Biochemist: The target is a helix-turn-helix type 11 domain-containing protein from Bacteroidaceae.

Target sequence: MTTLSVISYIERINRVYRLIRMERTGSLDELASLLRVSRRTINNYLEELRLMGAEIRFSRRRNTYYFGNNFVLHATVEARIDADVLDKPHEKEDDIYNYNKH

Starting nanobody, numbered sequentially: QVQLQESGGGLVQAGGSLRLSCAASGSISSLNLMGWYRQAPGKEREFVAGISFFGGTLYADSVKGRFTISRDNAKNTVYLQMNSLKPEDTAVYYCAVNKRSRFLRALRRVDSLDYWGQGTQVTVSS

In silico complex, binder last:
Amino acid sequence: MTTLSVISYIERINRVYRLIRMERTGSLDELASLLRVSRRTINNYLEELRLMGAEIRFSRRRNTYYFGNNFVLHATVEARIDADVLDKPHEKEDDIYNYNKH
Amino acid sequence: QVQLQESGGGLVQAGGSLRLSCAASGSISSLNLMGWYRQAPGKEREFVAGISFFGGTLYADSVKGRFTISRDNAKNTVYLQMNSLKPEDTAVYYCAVNKRSRFLRALRRVDSLDYWGQGTQVTVSS
Repeated sequence: MTTLSVISYIERINRVYRLIRMERTGSLDELASLLRVSRRTINNYLEELRLMGAEIRFSRRRNTYYFGNNFVLHATVEARIDADVLDKPHEKEDDIYNYNKH
Repeated sequence: QVQLQESGGGLVQAGGSLRLSCAASGSISSLNLMGWYRQAPGKEREFVAGISFFGGTLYADSVKGRFTISRDNAKNTVYLQMNSLKPEDTAVYYCAVNKRSRFLRALRRVDSLDYWGQGTQVTVSS
């Protein structure tokens, strides 16, 4: 898993959080379609939020998920120069991209 | 490469408390999943508790309500507060990192961990 994969996850979970906060998710299938992920992945995001303390309910009348408690998500990503994302001690680039796939 | 160093183990009477620490260094960030595992003599290593960078937590049923995992993201350090200890909690406790998954429940599978610490012994006497 790359750093871009983790950043993409953070962006999607924040978007799910915001949609639930605004009560504009739609159904499970509609939310999955909106975010271009599987229903399983949406359920994984919902479970992650629940593990952070969110109470997530679904309103059939309003066709949306919503928070049943006062849950607030604060998530920021800080880029660090010393991270091993792009740098190689060896040289400018390392691994699979310098390898030249056979 | 990640290095993990556990500390805080020891001998304690049943009902007592211990606090374990795991300092992580090397190619690690607050974005990685971290967890605690334990292995009693003659048993397989088992999941104890896990924590995500968002602060989500997951516990094995056997420790829920007695153990609390926490994380200091600035220090890349994870803690395990163990209260109401029982003789059954006697084991070597390991810290571990998953760098590949984004979902906390992946920590339940011992084979999903990428890096392990050397372990710290916890012994709970009756």

Structural biologist: Every structure and binding change here is a computational prediction, not an observation.

Biochemist: What does the binder swap p.Leu104Glu do in CDR3?

Structural biologist: Leu104 rests against target Leu51, and its backbone hydrogen-bonds to target Glu48. Predicted affinity decreases. No reliable pose emerges, but a carboxylate probably suits neither a greasy neighbour nor an acidic one.

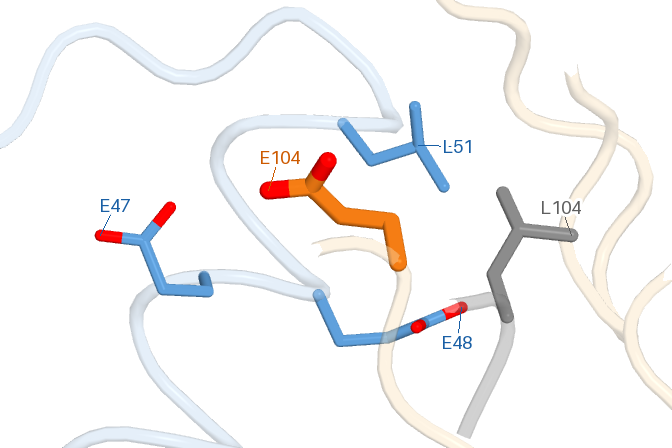
The p.Leu104Glu site with target Glu47, Glu48 and Leu51; old side chains are gray, new ones orange and target residues blue. These views use one predicted model apiece and draw its polar contacts as dashes; the text follows the consensus of the predictions, so the two can differ.

Biochemist: And p.Phe103Trp, next door?

Structural biologist: Phe103 lies against target Tyr9, Asn44, Tyr45 and Glu48. The swap brings a predicted gain and becomes the incumbent. Tryptophan keeps those partners, perhaps covering them more fully, though the pose moves and binder Phe54 loses target Leu73.

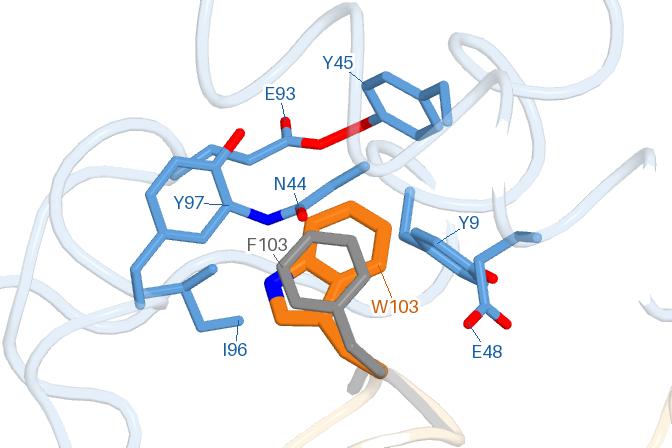
The p.Phe103Trp site with target Tyr9, Asn44, Tyr45 and Glu48.

Biochemist: What about p.Leu31Asp+p.Arg105His?

Structural biologist: Leu31 in CDR1 contacts target Val6; Arg105 in CDR3 hydrogen-bonds to target Asn44, near the like-charged target Arg40. The pair ranks far lower and gives no dependable pose. Charge beside valine or a lost hydrogen bond could each be responsible.

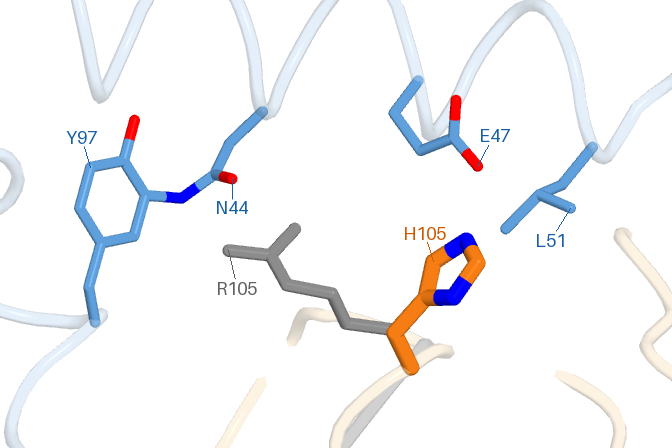
The p.Arg105His site with target Asn44, Glu47 and Leu51.

Biochemist: How does p.Phe54His fare in CDR2?

Structural biologist: Phe54 sits among target Tyr9, Ile10, Ile13, Met52 and Ala75. The predicted loss is large. The complex cannot be placed with confidence; presumably this hydrophobic patch compensates poorly for stripping water from a polar ring.

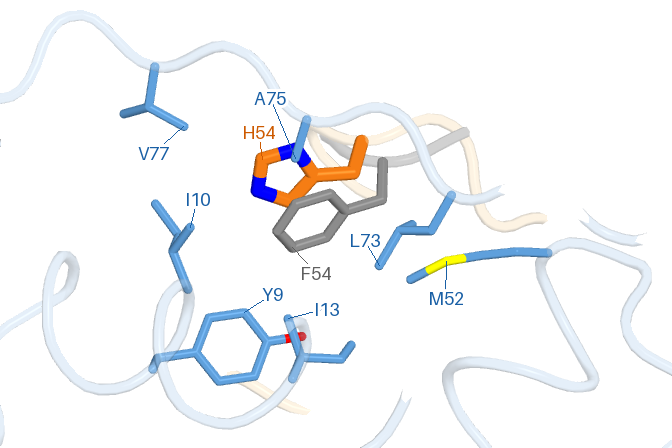
The p.Phe54His site with target Tyr9, Ile10, Ile13 and Met52.

Biochemist: And p.Gly55Phe?

Structural biologist: Gly55 has no consistent target partner. Predicted affinity decreases sharply, and the pose is uncertain. Contacts offer no explanation, though the loop may need glycine's backbone freedom.

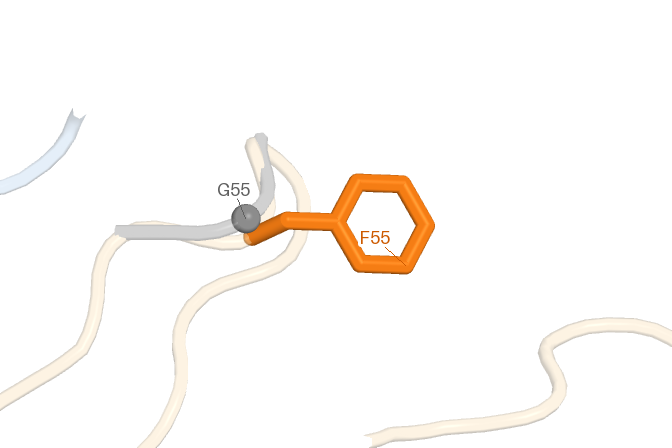
The p.Gly55Phe site, with no target residue close enough to draw.

Biochemist: What happens with p.Leu104Tyr?

Structural biologist: Leu104 still meets target Leu51 and bonds to target Glu48 through its backbone. Tyrosine is predicted to be very damaging, leaving no trustworthy pose. Taken with glutamate, this suggests a preference for a compact, nonpolar side chain.

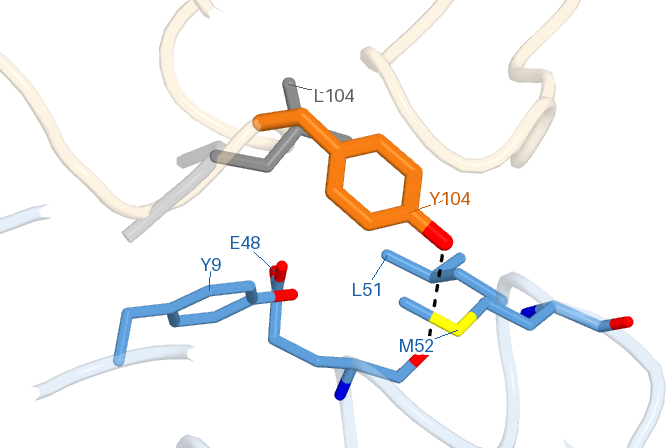
The p.Leu104Tyr site with target Tyr9, Glu48, Leu51 and Met52.

Biochemist: And p.Arg100Asn in CDR3?

Structural biologist: Arg100 only grazes target Lys101 and His102. The swap is predicted to be tolerated, with no real gain, so the incumbent stays. The pose adjusts and asparagine finds no lasting partner, suggesting those contacts matter little.

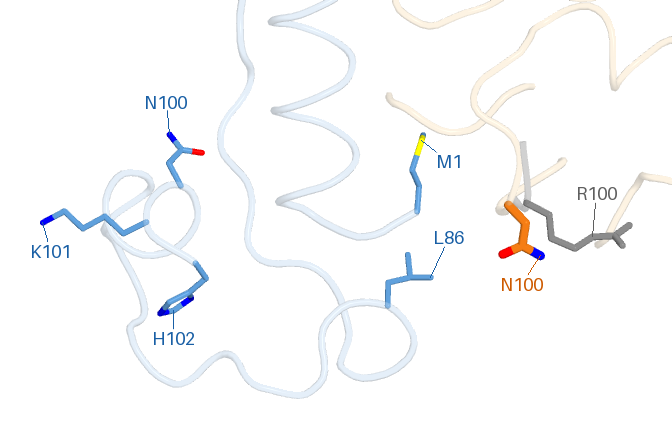
The p.Arg100Asn site with target Met1, Lys101 and His102.

Biochemist: What does p.Phe54Leu do?

Structural biologist: Phe54 occupies the patch of target Tyr9, Ile10, Ile13, Met52 and Ala75. Predicted affinity increases, and Leu54 joins Trp103 in the incumbent. Leucine keeps all but Ile10, while a shift in pose takes binder Arg105 away from target Arg40. Better hydrophobic fit or eased repulsion may explain it.

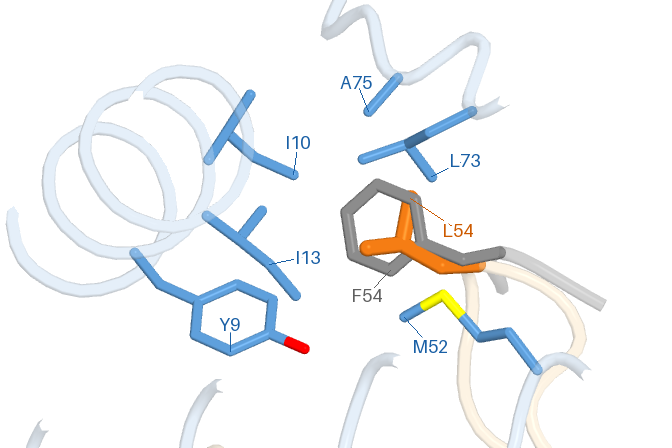
The p.Phe54Leu site with target Tyr9, Ile10, Ile13, Met52 and Ala75.

Biochemist: And p.Leu58Trp, also in CDR2?

Structural biologist: Leu58 just brushes target Leu51. The variant ranks much lower. Tryptophan presses on that leucine, binder Arg105 settles against target Asn44, and binder Arg108 gains a salt bridge to target Glu47. However, binder Thr57 loses its backbone hydrogen bond to target Leu51, which may outweigh those additions.

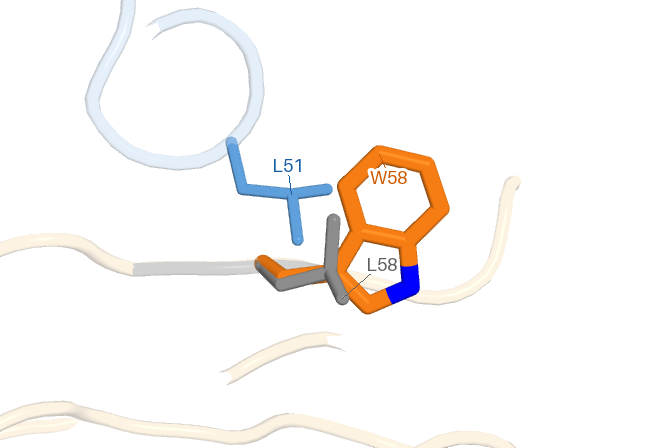
The p.Leu58Trp site with target Leu51.

Biochemist: How about p.Arg100Met+p.Arg105Val?

Structural biologist: Arg100 now skims target Met1, Pro89, His90 and Glu91; Arg105 hydrogen-bonds to target Asn44. Together they give a large predicted loss. In an altered pose, Met100 grazes target Met1, and Val105 only skirts target Glu47, Glu48 and Leu51. The missing hydrogen bond is a plausible cause, but neither swap is isolated.

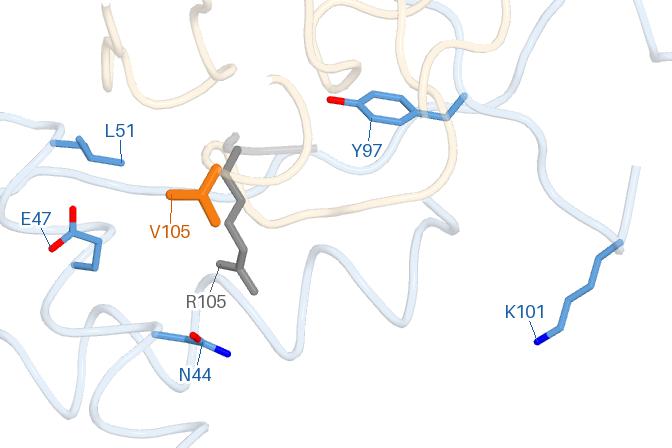
The p.Arg105Val site with target Asn44, Glu47 and Leu51.

Biochemist: And p.Ser29Pro+p.Arg102His?

Structural biologist: Ser29 in CDR1 lightly touches target Val85. Arg102 in CDR3 lies on target Met1 and Tyr9, near the positive target Arg12. The ranking is essentially unchanged, and the incumbent stands. Pro29 has no stable contact, His102 meets target Ser5 and Tyr9, and the repositioned binder's Leu54 loses target Ile13. Reduced repulsion might offset lost packing.

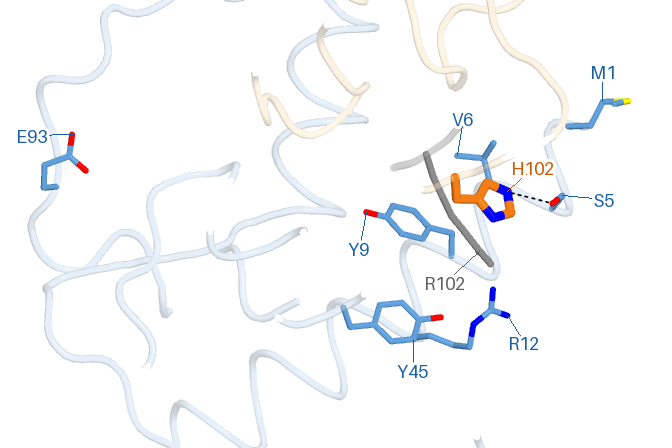
The p.Arg102His site with target Met1, Ser5, Tyr9 and Arg12.

Biochemist: What about p.Gly56Trp in CDR2?

Structural biologist: Gly56 makes glancing contact with target Leu51 and Met52. Predicted affinity decreases steeply. With no credible pose, I can only infer that an indole is too bulky so close to the target.

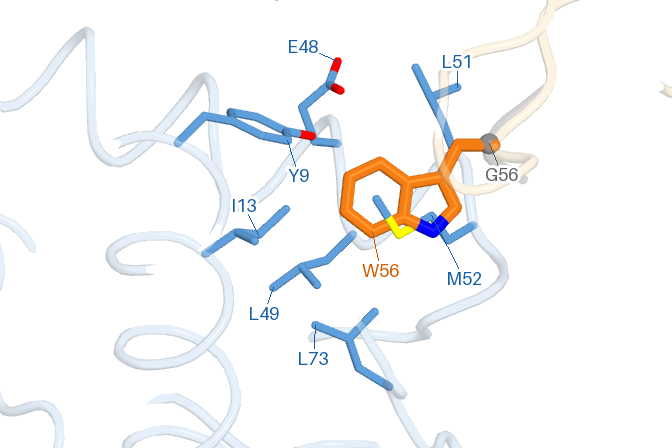
The p.Gly56Trp site with target Glu48, Leu51 and Met52.

Biochemist: And p.Arg102Tyr+p.Arg105Asn?

Structural biologist: Arg102 contacts target Met1 and Tyr9 near Arg12, while Arg105 bonds to target Asn44. The combination ranks lower. Tyr102 spreads across target Met1, Ser5, Val6 and Tyr9, but Asn105 merely brushes target Glu47, Glu48 and Leu51. The pose changes, and binder Leu54 loses target Ile13. Asparagine may be too short to keep the hydrogen bond, though either swap could contribute.

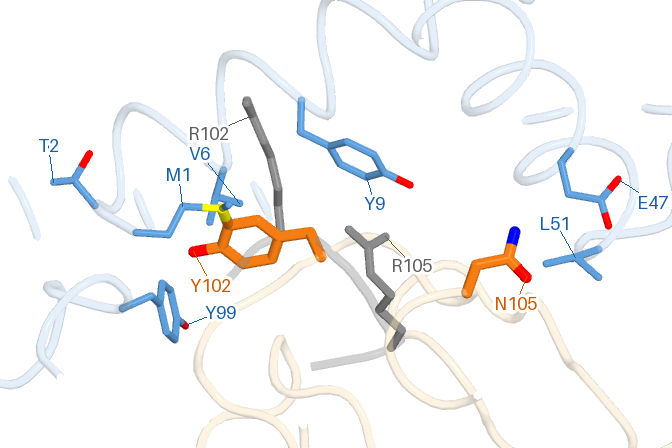
The p.Arg102Tyr+p.Arg105Asn sites with target Met1, Val6, Tyr9, Glu47 and Leu51.

Biochemist: What does p.Leu31Met+p.Asn32Trp do in CDR1?

Structural biologist: Leu31 leans on target Val6; Asn32 has no regular partner. This step is predicted to be advantageous, and both swaps enter the incumbent. The binder resettles, with Met31 still on target Val6 and Trp32 grazing target Met1. Extra nonpolar coverage may help, but the credit cannot be divided.

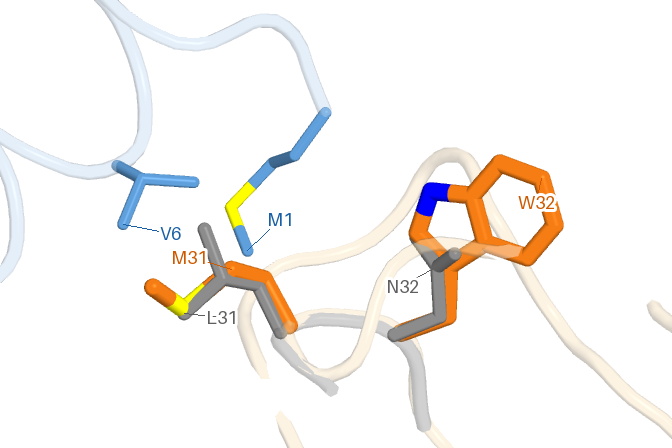
The p.Leu31Met+p.Asn32Trp sites with target Met1 and Val6.

Biochemist: And p.Leu54Met?

Structural biologist: Leu54 now contacts target Tyr9, Met52 and Ala75. Predicted affinity holds about level, so leucine stays. As the pose shifts, methionine keeps the latter two, consistent with a patch that accepts different hydrophobic shapes.

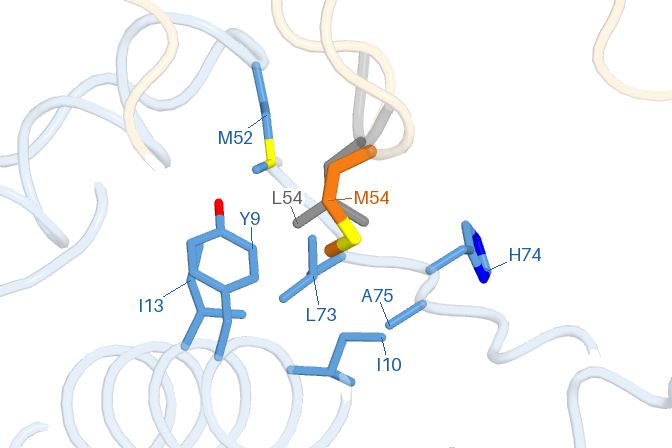
The p.Leu54Met site with target Tyr9, Met52 and Ala75.

Biochemist: How does p.Gly55Phe fare on this incumbent?

Structural biologist: Gly55 here faintly touches target Leu51 and Lys101. The result is a predicted loss. Phenylalanine finds no steady partner, although binder Arg102 gains a hydrogen bond to target Tyr45. Loop strain again seems possible.

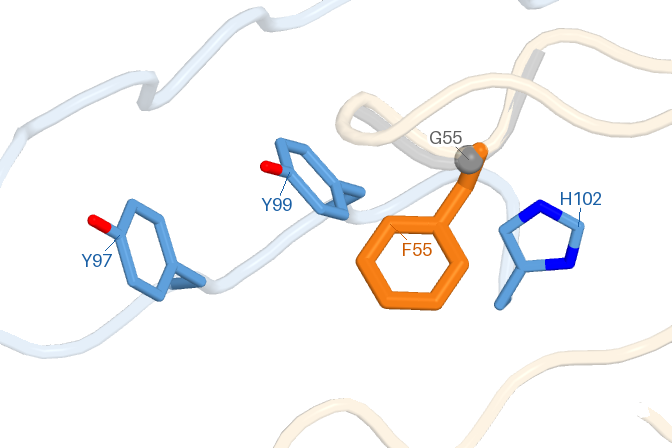
The p.Gly55Phe site with target Tyr97, Tyr99 and His102.

Biochemist: Which design comes out best?

Structural biologist: The one carrying p.Leu31Met+p.Asn32Trp+p.Phe54Leu+p.Phe103Trp. It ranks far higher than the start, and its predicted interface is moderately confident.

Its sequence: QVQLQESGGGLVQAGGSLRLSCAASGSISSMWLMGWYRQAPGKEREFVAGISFLGGTLYADSVKGRFTISRDNAKNTVYLQMNSLKPEDTAVYYCAVNKRSRWLRALRRVDSLDYWGQGTQVTVSS

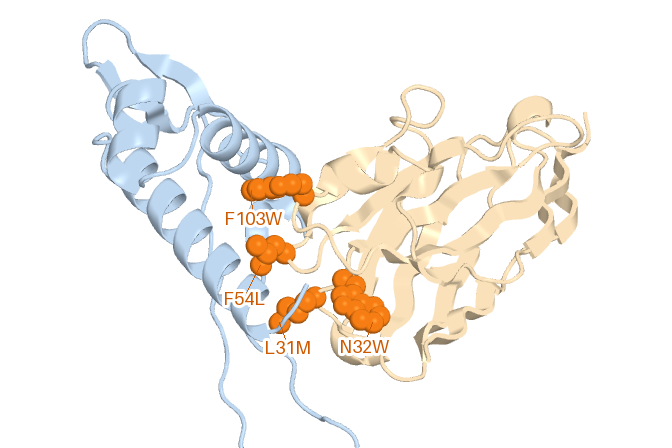
The whole final complex, with the target pale blue, the binder pale orange and changed side chains as orange spheres.

Biochemist: So what does this target want from a binder?

Structural biologist: The predictions favor hydrophobic coverage around target Tyr9, held by a few hydrogen bonds. In CDR3, that means Trp103 against target Tyr9, Asn44, Tyr45 and Glu48; Leu104 on target Leu51, its backbone bonded to target Glu48; and probably Arg105 reaching target Asn44. Binder Arg102 covers target Met1 and Tyr9 but seems more negotiable, and binder Lys99 bonds backbone to backbone with target Met1.

In CDR2, they favor leucine or methionine at 54 against target Met52 and Ala75, beside Phe53 on target Tyr9 and Ile10. Binder Leu58 rests on target Leu51, whose backbone bond to binder Thr57 looks worth preserving. In CDR1, they favor Met31 on target Val6, paired with Trp32.

They disfavor histidine at binder position 54, glutamate or tyrosine at 104, and bulky aromatics at 55, 56 and 58, even where these add contacts.